Researcher: The target is a transcriptional repressor from Actinomycetota. Where does the 63-residue minibinder sit on it?

Target sequence: MTESIKSPQELQAQLRRRGLRLTAQREVVFAAVNELRHATPEQILNAVAEEMPGITLSTVYRVLDVLEQLGLVTHAHMGHAPMTYHAVDEHRHMHVVCEGCGAIESVDAATAEEFARTLSDVTGYDVDVTHMAIAGRCRSCASRSKA

Starting binder: MSLAELRRELYERAITLIERMKMDGELGEGQLSADLLAAIRKVDSEDEFERVFDAWFEANRVR

Co-folded model of the target and the binder:
Amino acid sequence: MTESIKSPQELQAQLRRRGLRLTAQREVVFAAVNELRHATPEQILNAVAEEMPGITLSTVYRVLDVLEQLGLVTHAHMGHAPMTYHAVDEHRHMHVVCEGCGAIESVDAATAEEFARTLSDVTGYDVDVTHMAIAGRCRSCASRSKA
Amino acid sequence: MSLAELRRELYERAITLIERMKMDGELGEGQLSADLLAAIRKVDSEDEFERVFDAWFEANRVR
């Protein structure tokens, strides 16, 4: 059900179940996460600042935390890079992040199916690749390294 | 939700936020947070939590 939450009415309903209010900040931040698809808190702040002058970085962090508790967004973290947030959707995705420029590619989790299966066989865990980001270098950054 | 339950939830949210902010470099890795966490144990609402947390972050953010 949360994979289709793109409307203020559904966001409001989810907030009310938790005893929370729909605020302009929560609505605008959630819209920015959906638009950017994969964004750090600072990227989200920059995207919403014109619409919401005076919004602060701590507000963005707090709103993302609320949205994640509602199951509407989730995060991925890789090494030294800041955490990125994306909307929960019906298609499971994993992420590849360029260490050179920070570009993020969203890849269907099925692409990593053999890797996930191998880890499950070795560990006995039901492996979930959608909570990880894999480091790499995009074609542009890899070309510059060779030069 | 009781006041005790609210405070426990807000305390845990604060810990999560602080850890994320440290990982992102917005707070120093060694940033002490005992004063904030003690204040959160006394808040009476989410609105008060937000004001207390935001004021603390602005006072302690890396700059």

Modeller: Its first and third helices cover a largely helical surface around target Ser58, Tyr61, Arg62 and Asp65. All structures here, and all verdicts on binding, are computed rather than measured. Each variant mutates the template, the best binder so far.

Researcher: Take glutamate 9 to glutamine, glutamate 26 to aspartate and aspartate 54 to glutamate. Glu9 has no steady partner, Glu26 touches target Leu57 and Tyr61, and Asp54 bonds to target Ser58 and Arg62. Is predicted binding weaker?

Modeller: Yes, far weaker. No reliable pose emerges, leaving the cause unclear.

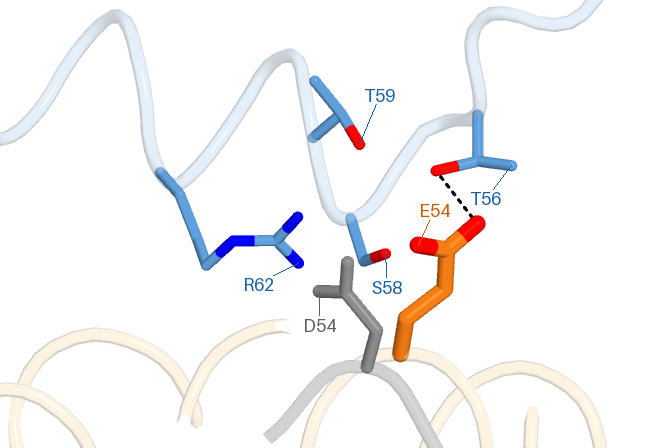
Aspartate 54 to glutamate near target Ser58 and Arg62, with old side chains gray, new ones orange and target residues blue. Only one of the repeated predictions is pictured each time, with dashes for its possible hydrogen bonds; some don't hold up in repeat predictions, and the text doesn't count them.

Researcher: Classify arginine 20 to isoleucine with glutamate 46 to histidine. Arg20 contacts target Glu68, Met83 and Tyr85; Glu46 pairs with target Arg26.

Modeller: Strongly affinity-reducing, as predicted by the modelling. Ile20 meets target Tyr61, and His46 target Arg18 and Leu20, which probably cannot replace two salt bridges.

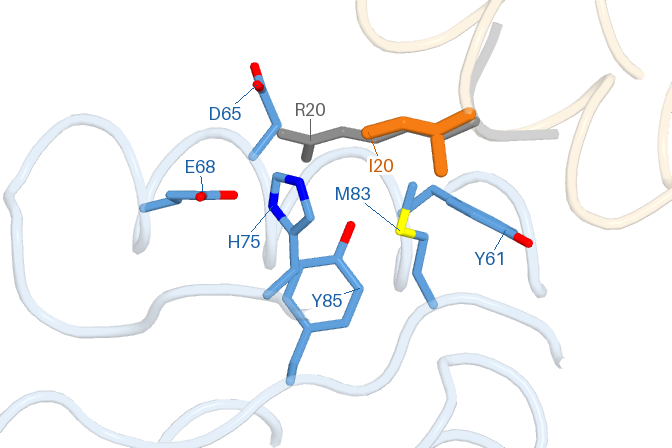
Arginine 20 to isoleucine near target Tyr61, Glu68 and Tyr85.

Researcher: Rate glutamate 9 to arginine, arginine 20 to methionine and phenylalanine 53 to tyrosine. Phe53 rests against target Arg62.

Modeller: Predicted to be very harmful, with no credible pose. Methionine cannot salt-bridge target Glu68, which may contribute.

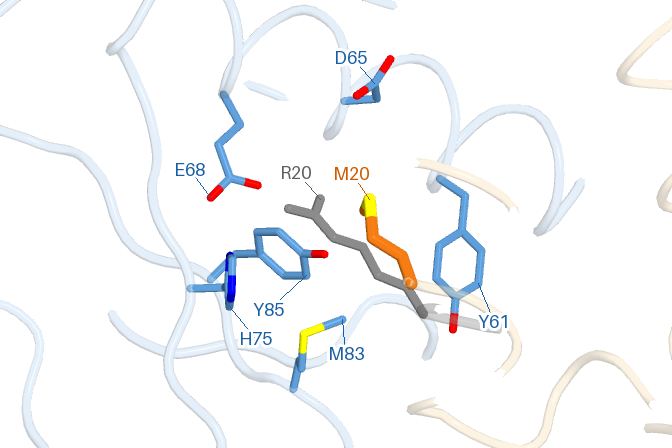
Arginine 20 to methionine near target Glu68, Met83 and Tyr85.

Researcher: Would arginine 13 to glutamine with phenylalanine 49 to leucine be a gain or a loss? Arg13 pairs with target Asp65 and touches Gln69; Phe49 grazes target Arg62.

Modeller: A large predicted loss. The placement is uncertain, but removing the charge facing Asp65 is one suspect.

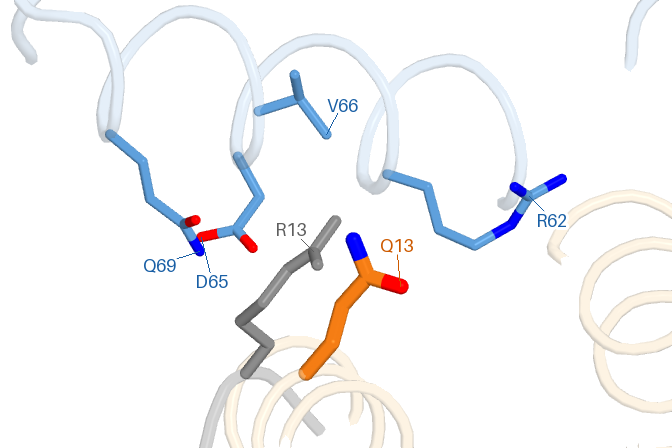
Arginine 13 to glutamine near target Asp65 and Gln69.

Researcher: With methionine 23 to valine and phenylalanine 53 to methionine, is the binder stronger or weaker? The originals touch target His77 and Arg62, respectively.

Modeller: Much weaker in the prediction. Met53 keeps Arg62, but Val23 finds no partner and the bridge from binder Glu46 to target Arg26 disappears, suggesting a looser fit.

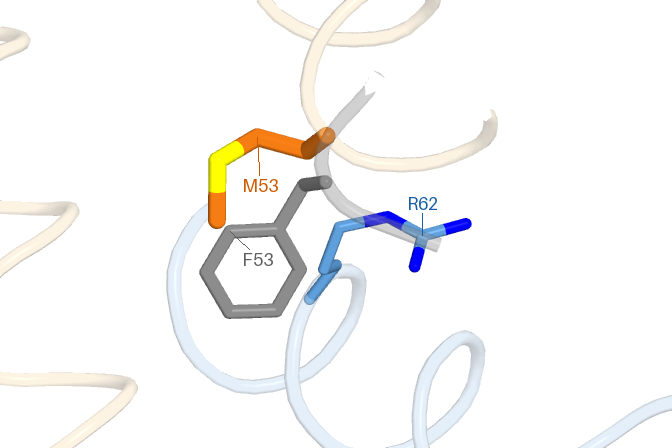
Phenylalanine 53 to methionine beside target Arg62.

Researcher: Do arginine 13 to serine, glutamate 46 to lysine and phenylalanine 57 to leucine weaken it? The first two form salt bridges; Phe57 lies against target Ser58.

Modeller: Yes, greatly, by prediction, and no pose is dependable. Lysine may repel target Arg26.

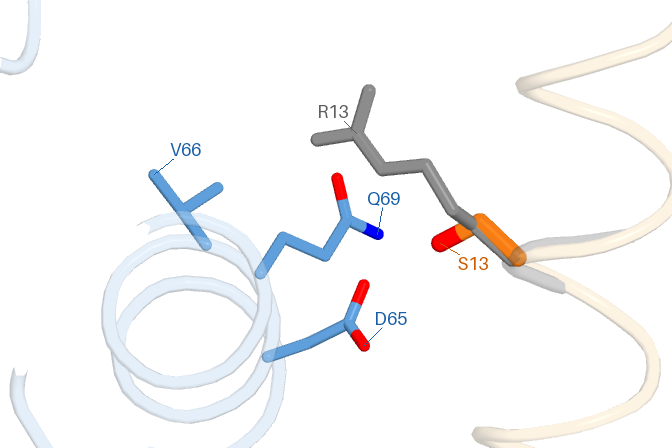
Arginine 13 to serine, overlaid on the template's pose, near target Asp65 and Gln69.

Researcher: Classify aspartate 24 to serine with glutamate 46 to glycine, replacing the partner of target Arg26. Asp24 hydrogen-bonds to target Tyr61 and the Met83 backbone, and touches Pro82.

Modeller: Affinity-reducing, computationally. Ser24 keeps only the Tyr61 bond, Gly46 has no lasting contact, and binder Asp47 loses target Arg21. Those losses apparently outweigh new contacts nearby.

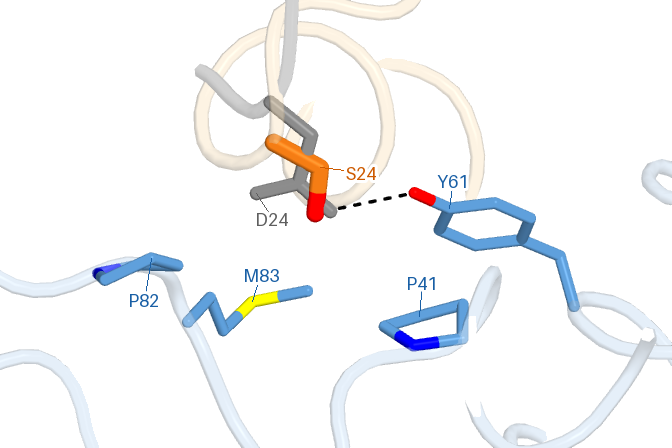
Aspartate 24 to serine near target Tyr61, Pro82 and Met83.

Researcher: Rate leucine 17 to lysine, glutamate 46 to tryptophan and phenylalanine 57 to glutamine. Leu17 nestles among target Tyr61, Arg62 and Asp65.

Modeller: Very harmful, most likely; the modelled complex is unreliable. Burying lysine beside Arg62 could be costly.

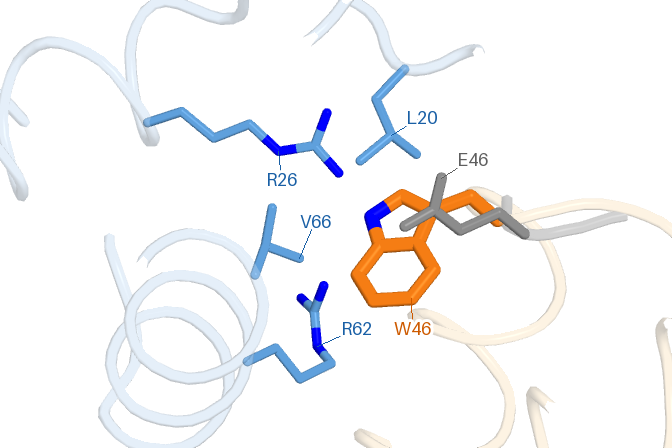
Glutamate 46 to tryptophan, overlaid on the template's pose, near target Arg26 and Arg62.

Researcher: Is leucine 17 to isoleucine with glutamate 50 to asparagine a gain or a loss? Glu50 bridges target Arg26 and Arg62.

Modeller: A predicted gain, and both mutations enter the template. Ile17 touches target Arg62 and Asp65, Asn50 hydrogen-bonds to Arg62, and binder Phe53 gains target Ser58. Better packing may offset the lost bridges, though neither mutation is tested alone.

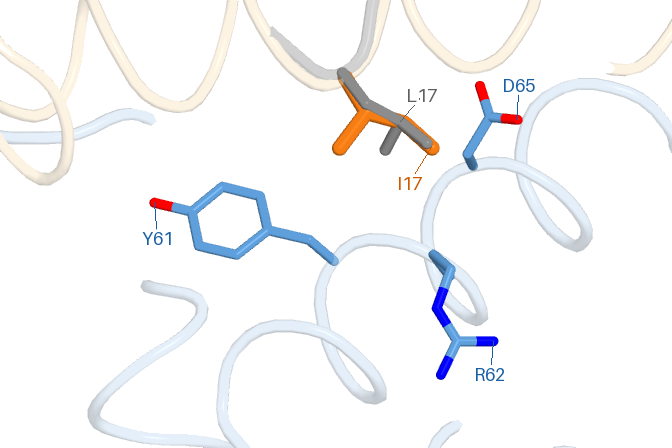
Leucine 17 to isoleucine near target Tyr61, Arg62 and Asp65.

Researcher: Stronger or weaker with methionine 21 to leucine and asparagine 50 to aspartate? Met21 spans target Ser58 and Tyr61.

Modeller: Much weaker, the prediction says. Asp50 salt-bridges target Arg62, but Leu21 loses Ser58. Perhaps methionine's reach matters more than another charge pair.

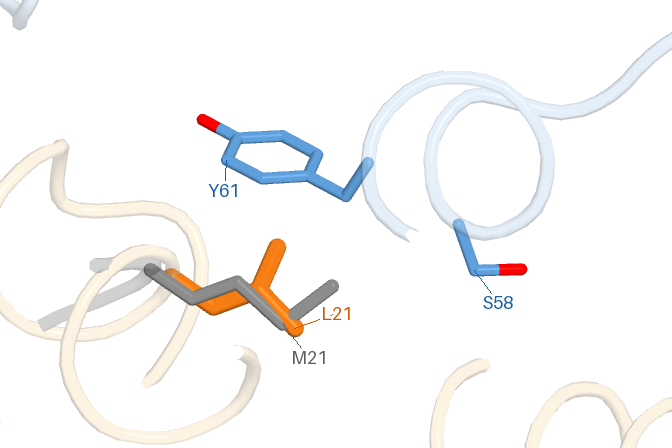
Methionine 21 to leucine near target Ser58 and Tyr61.

Researcher: Do asparagine 50 to glycine and phenylalanine 53 to aspartate weaken binding? Both originals touch target Arg62.

Modeller: Yes, a steep predicted drop, without a trustworthy pose. The pair plausibly strips packing and destabilizes the binder's third helix.

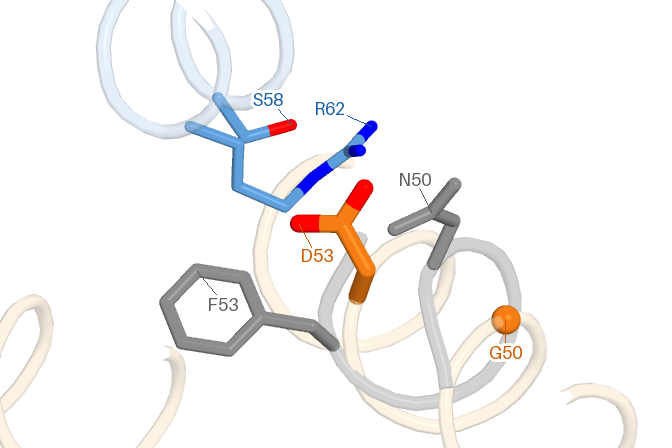
Asparagine 50 to glycine and phenylalanine 53 to aspartate, overlaid on the template's pose, near target Ser58 and Arg62.

Researcher: Classify methionine 21 to leucine, methionine 23 to isoleucine and glutamate 26 to proline. Together the originals cover target Leu57, Ser58, Tyr61 and His77.

Modeller: Affinity-reducing in the model. Ile23 adds target Met83, but Leu21 and Pro26 keep only Tyr61, which binder Asp24 loses. Thinner coverage there may be responsible.

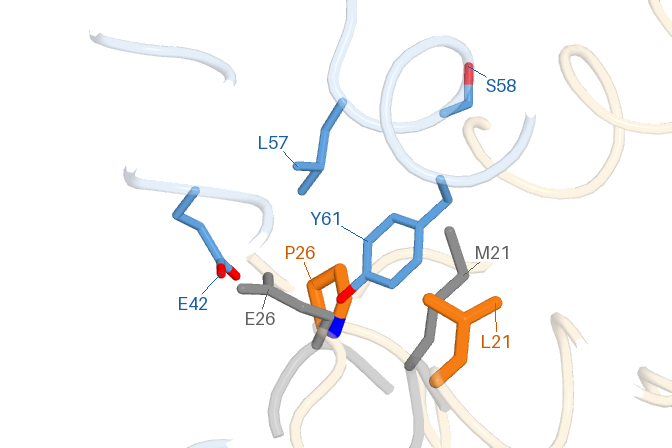
Glutamate 26 to proline and methionine 21 to leucine near target Leu57, Ser58 and Tyr61.

Researcher: Rate glutamate 26 to histidine, glutamate 29 to proline and asparagine 50 to leucine. Glu26 lies near target Glu42, Glu29 has no steady partner, and Asn50 bonds to target Arg62.

Modeller: Predicted to be beneficial, so all three join the template. His26 meets target Glu42, Leu57 and Tyr61, Leu50 leans on Arg62, and Pro29 stays off the interface. Binder Glu46 also gains a bridge to Arg62. Relieving repulsion with Glu42 may help, but the credit cannot be divided.

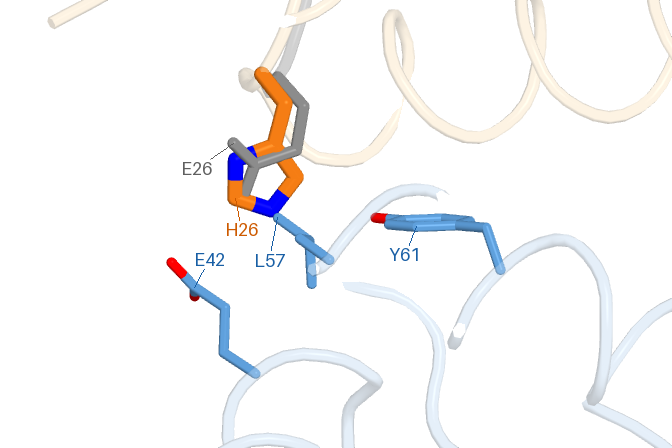
Glutamate 26 to histidine near target Glu42, Leu57 and Tyr61.

Researcher: Gain or loss for leucine 10 to arginine, glutamate 46 to leucine and phenylalanine 49 to glutamate? All touch target Arg62, Leu10 only faintly, and Glu46 also bridges target Arg26.

Modeller: A large computed loss. Arg10 has no partner, Leu46 merely brushes both arginines, and Glu49 bridges Arg62. Relocating the acid seemingly fails to compensate.

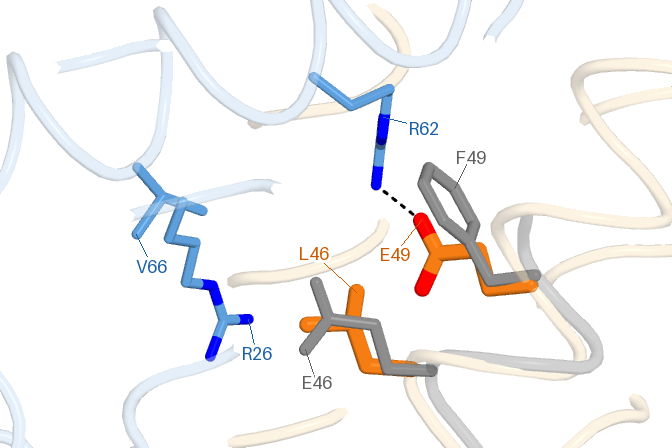
Glutamate 46 to leucine and phenylalanine 49 to glutamate near target Arg26 and Arg62.

Researcher: Stronger or weaker with arginine 13 to lysine, arginine 20 to lysine and glutamate 46 to arginine? Both original arginines now pair with target Asp65.

Modeller: Far weaker by prediction, with no convincing pose. Arg46 would face two target arginines, so the lysines may not be to blame.

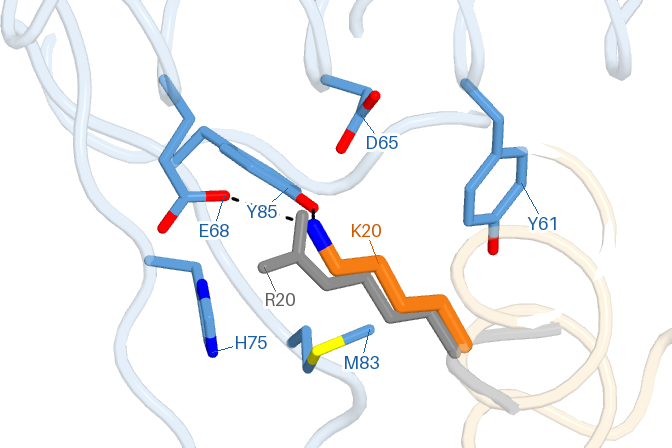
Arginine 20 to lysine near target Asp65, Glu68 and Tyr85.

Researcher: Do phenylalanine 49 to leucine, aspartate 54 to lysine and phenylalanine 57 to histidine weaken it? Phe49 touches target Arg62, Asp54 bonds to target Thr56 and Ser58, and Phe57 covers target Leu57 and Ser58.

Modeller: Yes, sharply in the prediction, and the pose is unresolved. Lysine probably cannot reproduce aspartate's short hydrogen bonds.

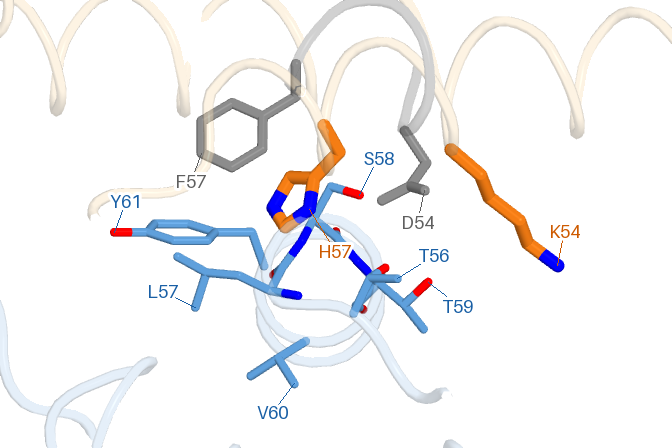
Aspartate 54 to lysine and phenylalanine 57 to histidine, overlaid on the template's pose, near target Thr56, Leu57 and Ser58.

Researcher: Classify arginine 13 to valine with leucine 50 to tryptophan. The originals engage target Asp65 and Arg62, respectively.

Modeller: Strongly affinity-reducing, computationally. Val13 hardly reaches Asp65; Trp50 keeps Arg62, but binder Glu46 loses target Arg26. Lost charge pairing and added bulk could both matter.

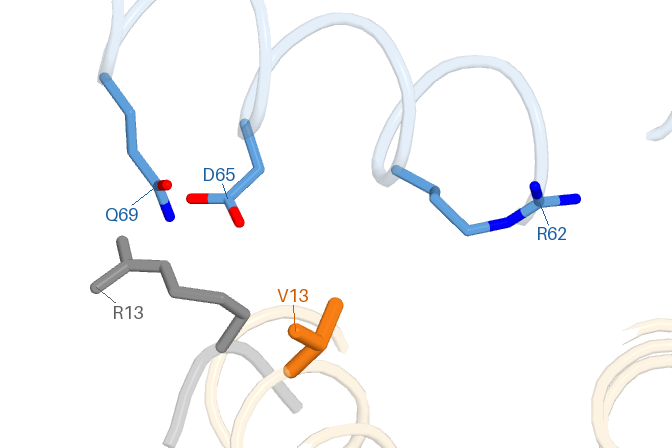
Arginine 13 to valine near target Arg62, Asp65 and Gln69.

Researcher: Rate arginine 13 to glutamine with aspartate 54 to serine, replacing partners of target Asp65, Thr56 and Ser58.

Modeller: Predicted to be very harmful. Gln13 hydrogen-bonds to target Arg62 and Gln69, and Ser54 to Thr56 alone. The Asp65 bridge and Ser58 bond are probably missed.

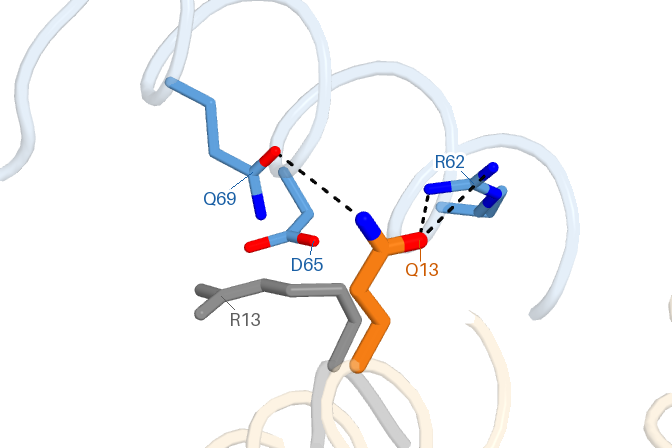
Arginine 13 to glutamine near target Arg62, Asp65 and Gln69.

Researcher: Which design comes out best?

Modeller: The template carrying Ile17, His26, Pro29 and Leu50. Its modelled interface is confident, and its predicted binding far exceeds the starting design's.

Final binder: MSLAELRRELYERAITIIERMKMDGHLGPGQLSADLLAAIRKVDSEDEFLRVFDAWFEANRVR

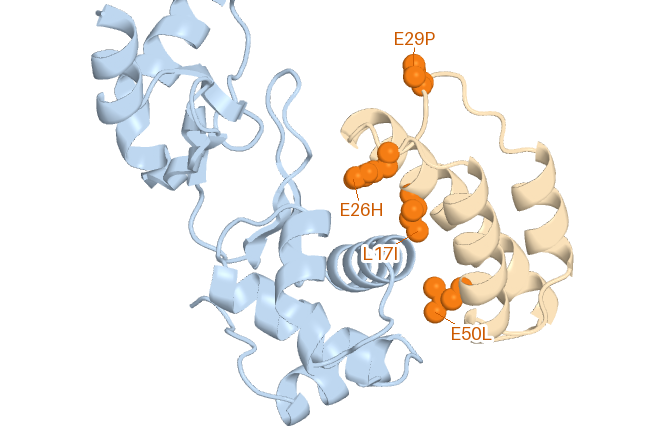
The final complex, target pale blue and binder pale orange, with side chains that differ from the start as orange spheres.

Researcher: What does this target want from a binder?

Modeller: Mutations always come in groups here, so individual preferences are inferred. The predictions favor arginines at binder positions 13 and 20, facing target Asp65 and Glu68, and glutamate at 46, facing target Arg26 and Arg62. They favor short hydrogen-bonding aspartates at 24, for target Tyr61 and the Met83 backbone, and at 54, for target Thr56 and Ser58.

Over target Leu57, Ser58, Tyr61 and Arg62, they favor hydrophobic packing from binder Ile17, Met21, Leu50, Phe49, Phe53 and Phe57, with histidine at 26 beside target Glu42. They argue against removing the charges at 13, 20 or 46, putting positive charge at 46, or trading the packing residues for charged ones.